Side-chain substitutions in a minibinder against a BolA domain

A tryptophan, set in a strand between an alanine and a threonine, marks the binding site on this BolA domain protein from leotiomyceta. The site extends from that strand and its neighbours to a helix bearing leucine, histidine and arginine.

Target sequence: MSEPSGVSAEGLKVKITDLLNASYVEIEDMSGGCGQAFSAVIVSPQFEKKTTLARHRLVNGALKTEIAAIHAWTPKCYTPEQWQKQKEDGKEAVAPGKNTTGEVVDGTSA

Starting 64-residue minibinder: GYRRLLRRMKRDVLRLRRERGMKFVDAAHDVAEYYLKRARSERERRMVHDALEDIMEWQFRVLQ

Predicted complex (target, then binder):
Amino acid sequence: MSEPSGVSAEGLKVKITDLLNASYVEIEDMSGGCGQAFSAVIVSPQFEKKTTLARHRLVNGALKTEIAAIHAWTPKCYTPEQWQKQKEDGKEAVAPGKNTTGEVVDGTSA
Amino acid sequence: GYRRLLRRMKRDVLRLRRERGMKFVDAAHDVAEYYLKRARSERERRMVHDALEDIMEWQFRVLQ
């Protein structure tokens, strides 16, 4: 680990839930616990009718201080409808894309 | 096509980081905006957004 960032997955989850009115958040530290790289699944109605770039800017605007302190950040942004459609299909989570798919946070259903 | 667009956007992100000292995410977003302004169809815009998602995942390989 080169530098601790002071940013934690728990801190990000709390802040994202509050600021983006998120119904579901999952954060993974991709840096082996150094707090320098995070991938996030974020489910929020605030993403409705927004492009990928617009969704990223909404998230990053809420988290400017945290993102400035880390090396890598990747939000995967879903609307509740996109997330719900994944559940209705009865399939495992699929990587985000044009469909309403993403990682299932509370346990791997694989 | 898509692979050529993705390769060009990746190169532009790295160039912008080197020349301006930008955080990866900021450079990626600026590059995506540049290509979106020049896109001439919905298909091209969709390709830029898809490439942005690929670039954000690629970030973890670049910064390790």

Every structure and binding outcome here is predicted by computer rather than measured. Each mutant is made from the best binder so far, called the reference, and compared with it. Substitutions are carried forward only when a mutant becomes the new reference.

The first mutant combines H to Q at position 49 with M to L at position 56, both in the binder's third helix. H49 rests against target T51, T52 and L53, while M56 touches target T74 and hydrogen-bonds to it through its own backbone. The pair is predicted to be tolerated, without gain. Q49 trades the L53 contact for a hydrogen bond to the T52 backbone, and L56 keeps both interactions.

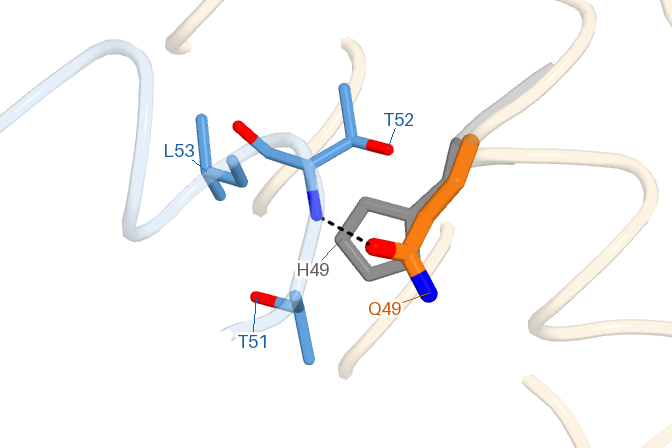
H to Q at position 49 beside target T51, T52 and L53, with the old side chain gray, the new one orange and target residues blue. Each close-up shows one of several predicted models, with close polar atoms joined by dashes; the text goes by what most predictions agree on, which may be fewer bonds.

H to D at position 49 places an acid by the same three target residues. Predicted binding is about unchanged. Like glutamine, aspartate leaves target L53 and bonds to the T52 backbone, suggesting that the histidine ring is dispensable.

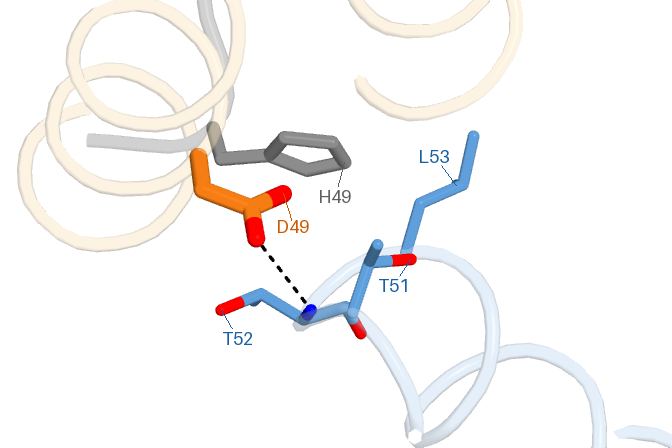
H to D at position 49, with target T51, T52 and L53.

F to Y at position 60 adds a hydroxyl to a third-helix ring lying across target M30, A37, F38, S39, A72 and T74. The predicted effect is neutral. Tyrosine retains packing with M30 and T74, and hydrogen bonds to T74 and the F38 backbone may offset the packing it loses.

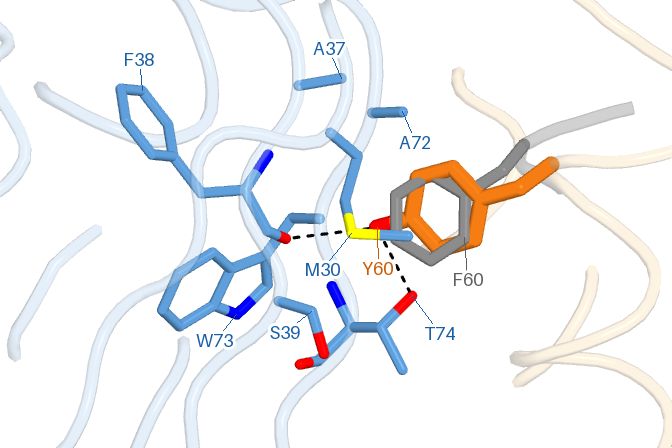
F to Y at position 60, with target M30, F38, A72 and T74.

In the second helix, V to N at position 25 replaces a valine that only grazes target N60 and I67. It is expected to make little difference. Asparagine hydrogen-bonds to target N60 and the W73 backbone, but binder K23 loses its packing with target A68. New polar bonds may simply repay the cost of shedding water.

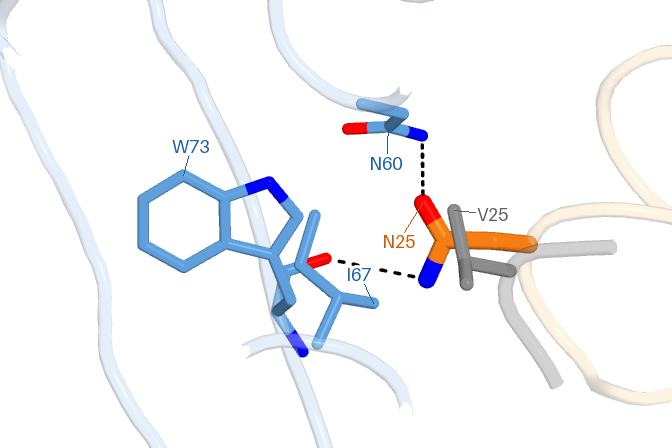
V to N at position 25, with target N60, I67 and W73.

E to R at position 57 reverses the charge of a third-helix residue that forms a salt bridge with target K76. This is predicted to weaken binding. Arginine merely brushes target T74, and the lost charge pair is the likely cause.

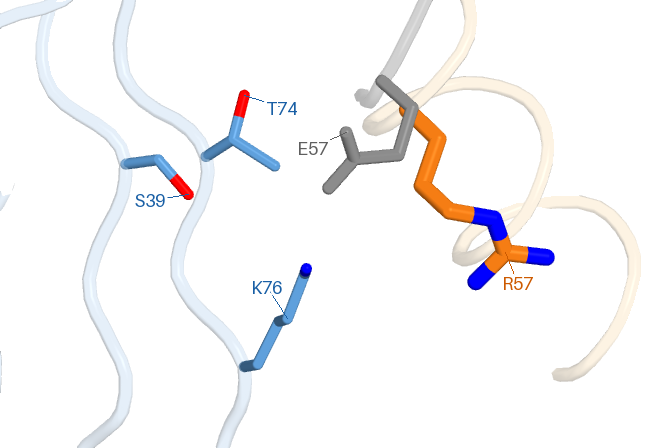
E to R at position 57, with target S39, T74 and K76.

The next mutant joins F to Y at position 24, a second-helix site without lasting target contact, to L to Y at position 52, where the third helix meets target L53 and H56. It is a better predicted binder and becomes the reference. Y52 keeps those contacts, reaches target T52 and hydrogen-bonds to H56, which loses its bond to binder H29. Binder A32 also gains contact with L53. Since Y24 remains unengaged, Y52 seems the likelier contributor, but neither substitution is tested alone.

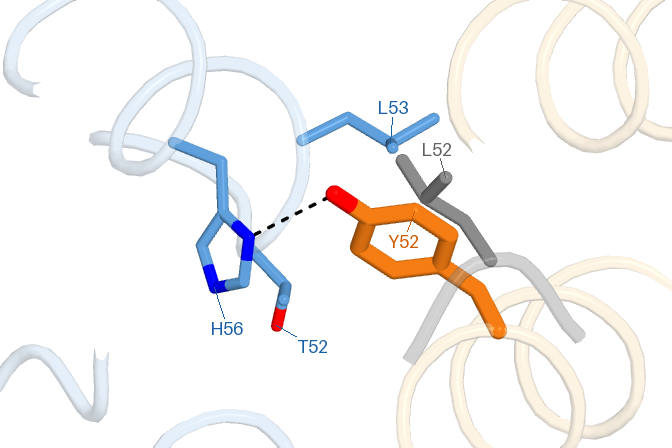
L to Y at position 52, with target T52, L53 and H56.

Q to Y at position 59 replaces a third-helix glutamine that touches target A72 and hydrogen-bonds to T74 and the W73 backbone. It is predicted to be severely damaging. No reliable bound arrangement emerges, so new contacts are unknown. A bulky ring probably cannot reproduce the slender amide's bonds to the strand.

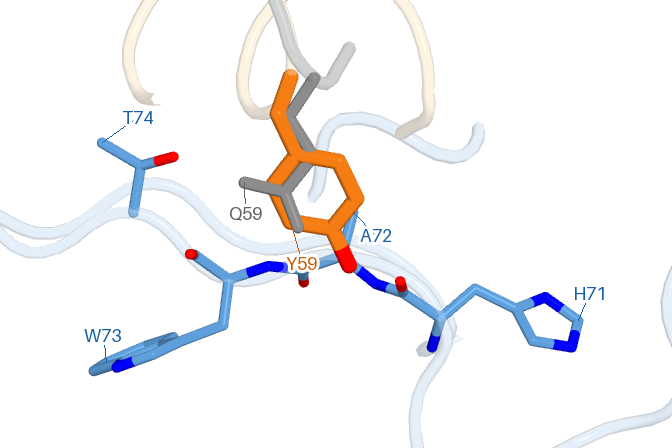
Q to Y at position 59, overlaid on the earlier design's pose, with target H71, A72, W73 and T74.

V to F at position 25 comes with E to Y at position 53. In the reference, V25 touches target W73, and E53, in the third helix, contacts and hydrogen-bonds to target T52. The mutant is a much poorer predicted binder. F25 spreads over target I67, A72 and W73, while Y53 moves its hydrogen bond to target H56 and binder Y52 loses contact with T52. The larger rings may disturb the fit despite their added contacts, though blame cannot be assigned to either.

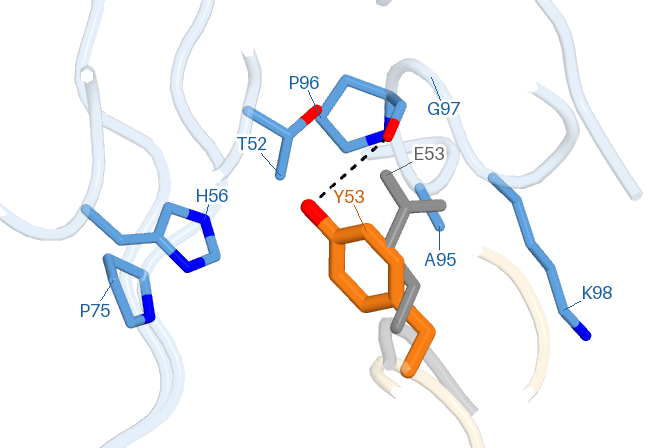
E to Y at position 53, with target T52, H56 and P75.

H to S at position 29 shrinks a second-helix residue that leans on target L53. This is expected to help, and the mutant becomes the reference. Serine gives up L53 and hydrogen-bonds to target R57, so a small polar group may suit the space beside that arginine better.

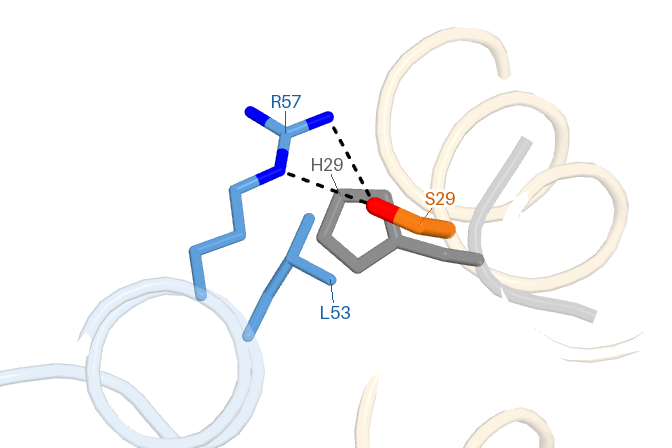
H to S at position 29, with target L53 and R57.

R to K at position 40 alters a loop residue with no persistent target partner. Predicted binding stays about level. Lysine keeps the charge and likewise finds no partner, which probably explains the result.

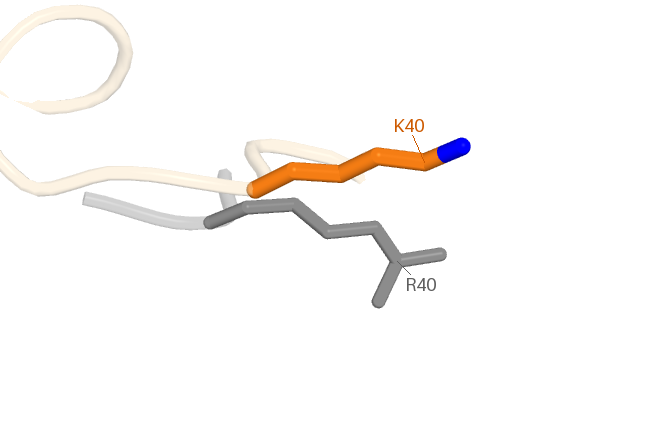
R to K at position 40, with no target residue near enough to show.

E to D at position 33 shortens the second-helix acid that pairs with target R57. The substitution is predicted to be advantageous and joins the reference. The salt bridge survives, binder S29 adds a backbone hydrogen bond to R57, and binder V25 gains packing against target W73. The shorter, less flexible acid may let the helix sit more snugly.

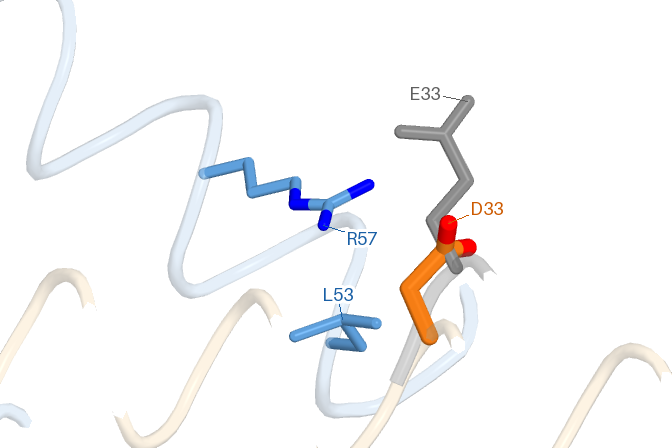
E to D at position 33, with target L53 and R57.

E to K at position 57 puts a lysine in place of the acid paired with target K76. It is expected to hurt badly. K57 has no stable contact, and the hydrogen bonds from the S29 side chain to target R57 and from the M56 backbone to target T74 disappear, although binder D30 gains a salt bridge with R57. As with arginine, a positive charge facing K76 appears unfavorable.

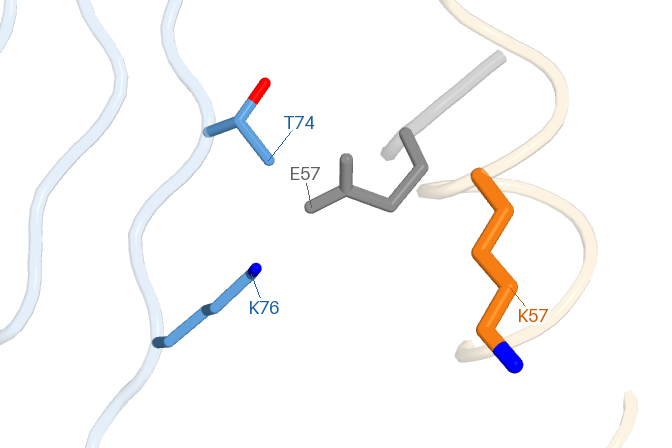
E to K at position 57, with target T74 and K76.

Another mutant combines Q to F at position 59 with L to E at position 63. Both original residues touch target A72, and Q59 also bonds to target W73 and T74. The pair is predicted to weaken binding greatly. F59 makes no lasting contact and E63 only skims target H71 and A72, while binder Y24 takes up a bond to the W73 backbone. Losing the amide plausibly matters, as with tyrosine at 59, but the new charge may contribute.

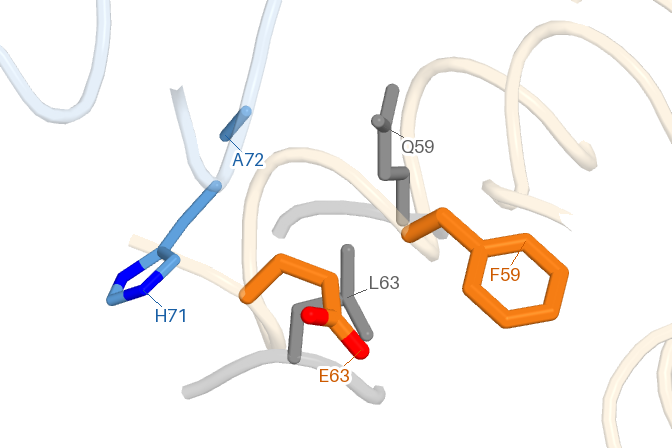
Q to F at position 59 and L to E at position 63, with the old binder overlaid on the new pose beside target H71 and A72.

L to F at position 63 enlarges the residue touching target A72 near the end of the third helix. The result is a poorer predicted binder. Phenylalanine contacts both target H71 and A72, so the contacts do not explain the decline.

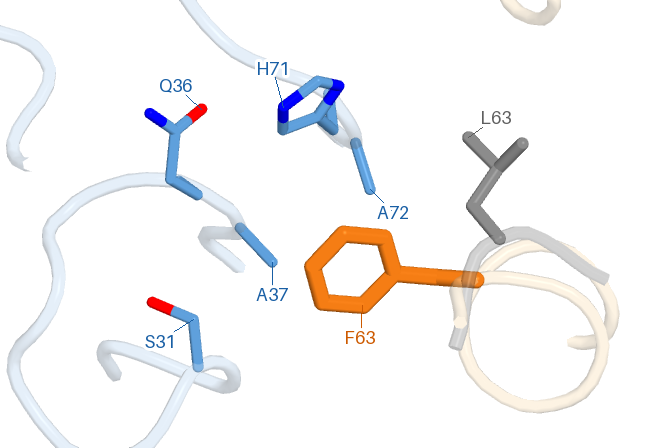
L to F at position 63, with target A37, H71 and A72.

F to L at position 60 puts a branched side chain where the ring spans the target from M30 to T74. It is predicted to be highly damaging. Leucine scarcely reaches target M30, A72 and T74, and binder M56 loses its hold on T74. Hydrophobicity alone appears insufficient here.

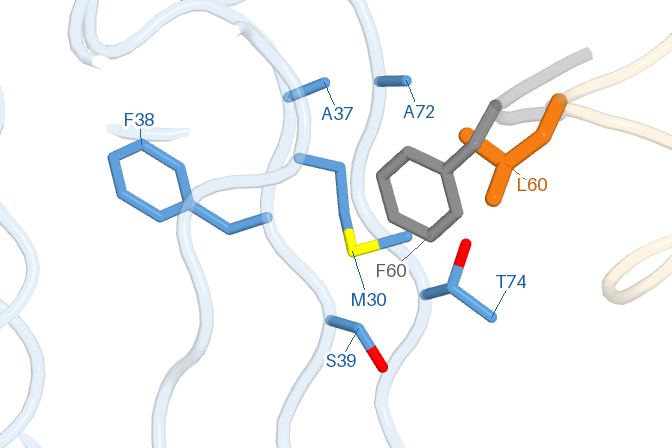
F to L at position 60, with target M30, F38, A72 and T74.

F to M at position 60 offers the same patch a flexible chain. This is expected to hurt, though less than leucine. Methionine retains only target M30, and binder M56 again loses target T74. Given that tyrosine is tolerated, the patch seems to prefer a broad aromatic ring.

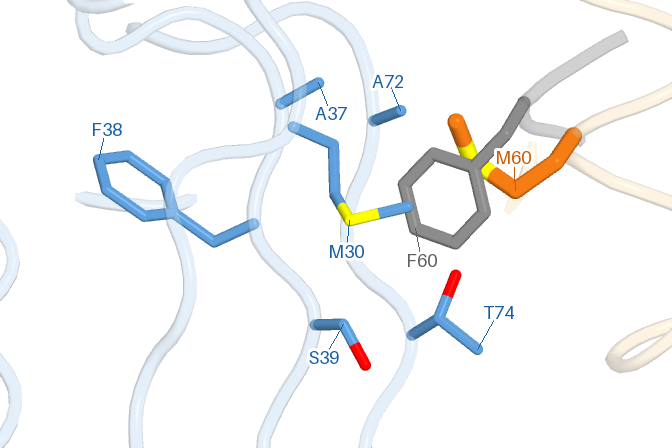
F to M at position 60, with target M30, F38, A72 and T74.

Y to Q at position 52 is paired with E to F at position 57, replacing the ring against target T52, L53 and H56 and the acid facing target K76. The mutant is a far poorer predicted binder. Its placement on the target is too uncertain to read contacts from, and either loss, or both, could be responsible.

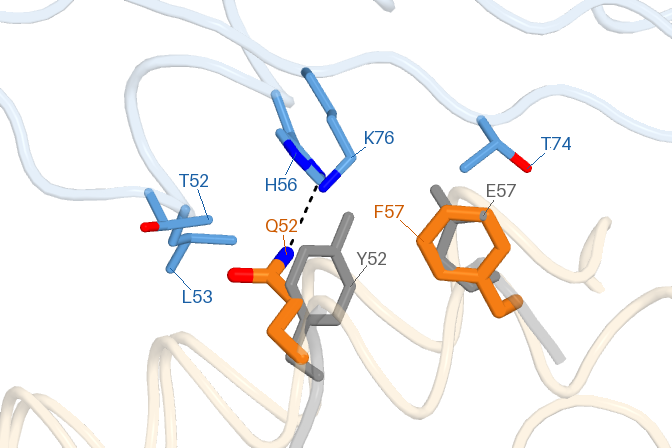
Y to Q at position 52 and E to F at position 57, with target T52, L53, H56, T74 and K76.

The best design carries F to Y at position 24, H to S at position 29, E to D at position 33 and L to Y at position 52. It is a far better predicted binder than the starting design, with a confidently modelled interface.

Final sequence: GYRRLLRRMKRDVLRLRRERGMKYVDAASDVADYYLKRARSERERRMVHDAYEDIMEWQFRVLQ

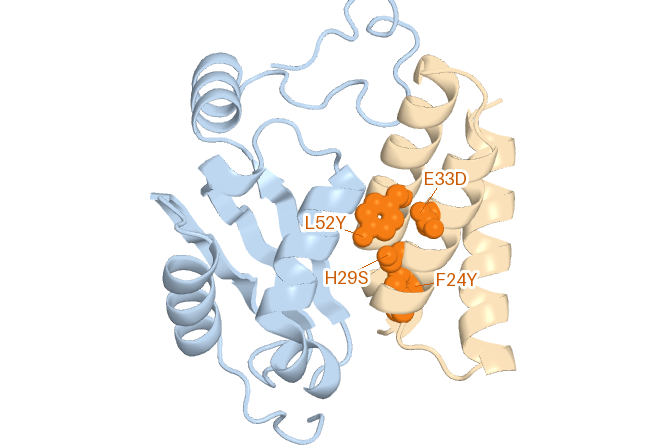
The final complex, with the target pale blue, the binder pale orange and side chains that differ from the start as orange spheres.

Along this target's strands, the predictions favor an aromatic ring at binder position 60, glutamine at 59 to bond with target W73 and T74, an acid at 57 facing target K76, and leucine over phenylalanine at 63. Against the target's helix, they favor serine at 29 and aspartate at 33 around target R57, and probably tyrosine at 52 beside target H56. Positions 40 and 49 accept the polar replacements tried. The predictions argue against a positive charge at 57, rings at 59, leucine or methionine at 60, and large aromatics at 25 and 53 together.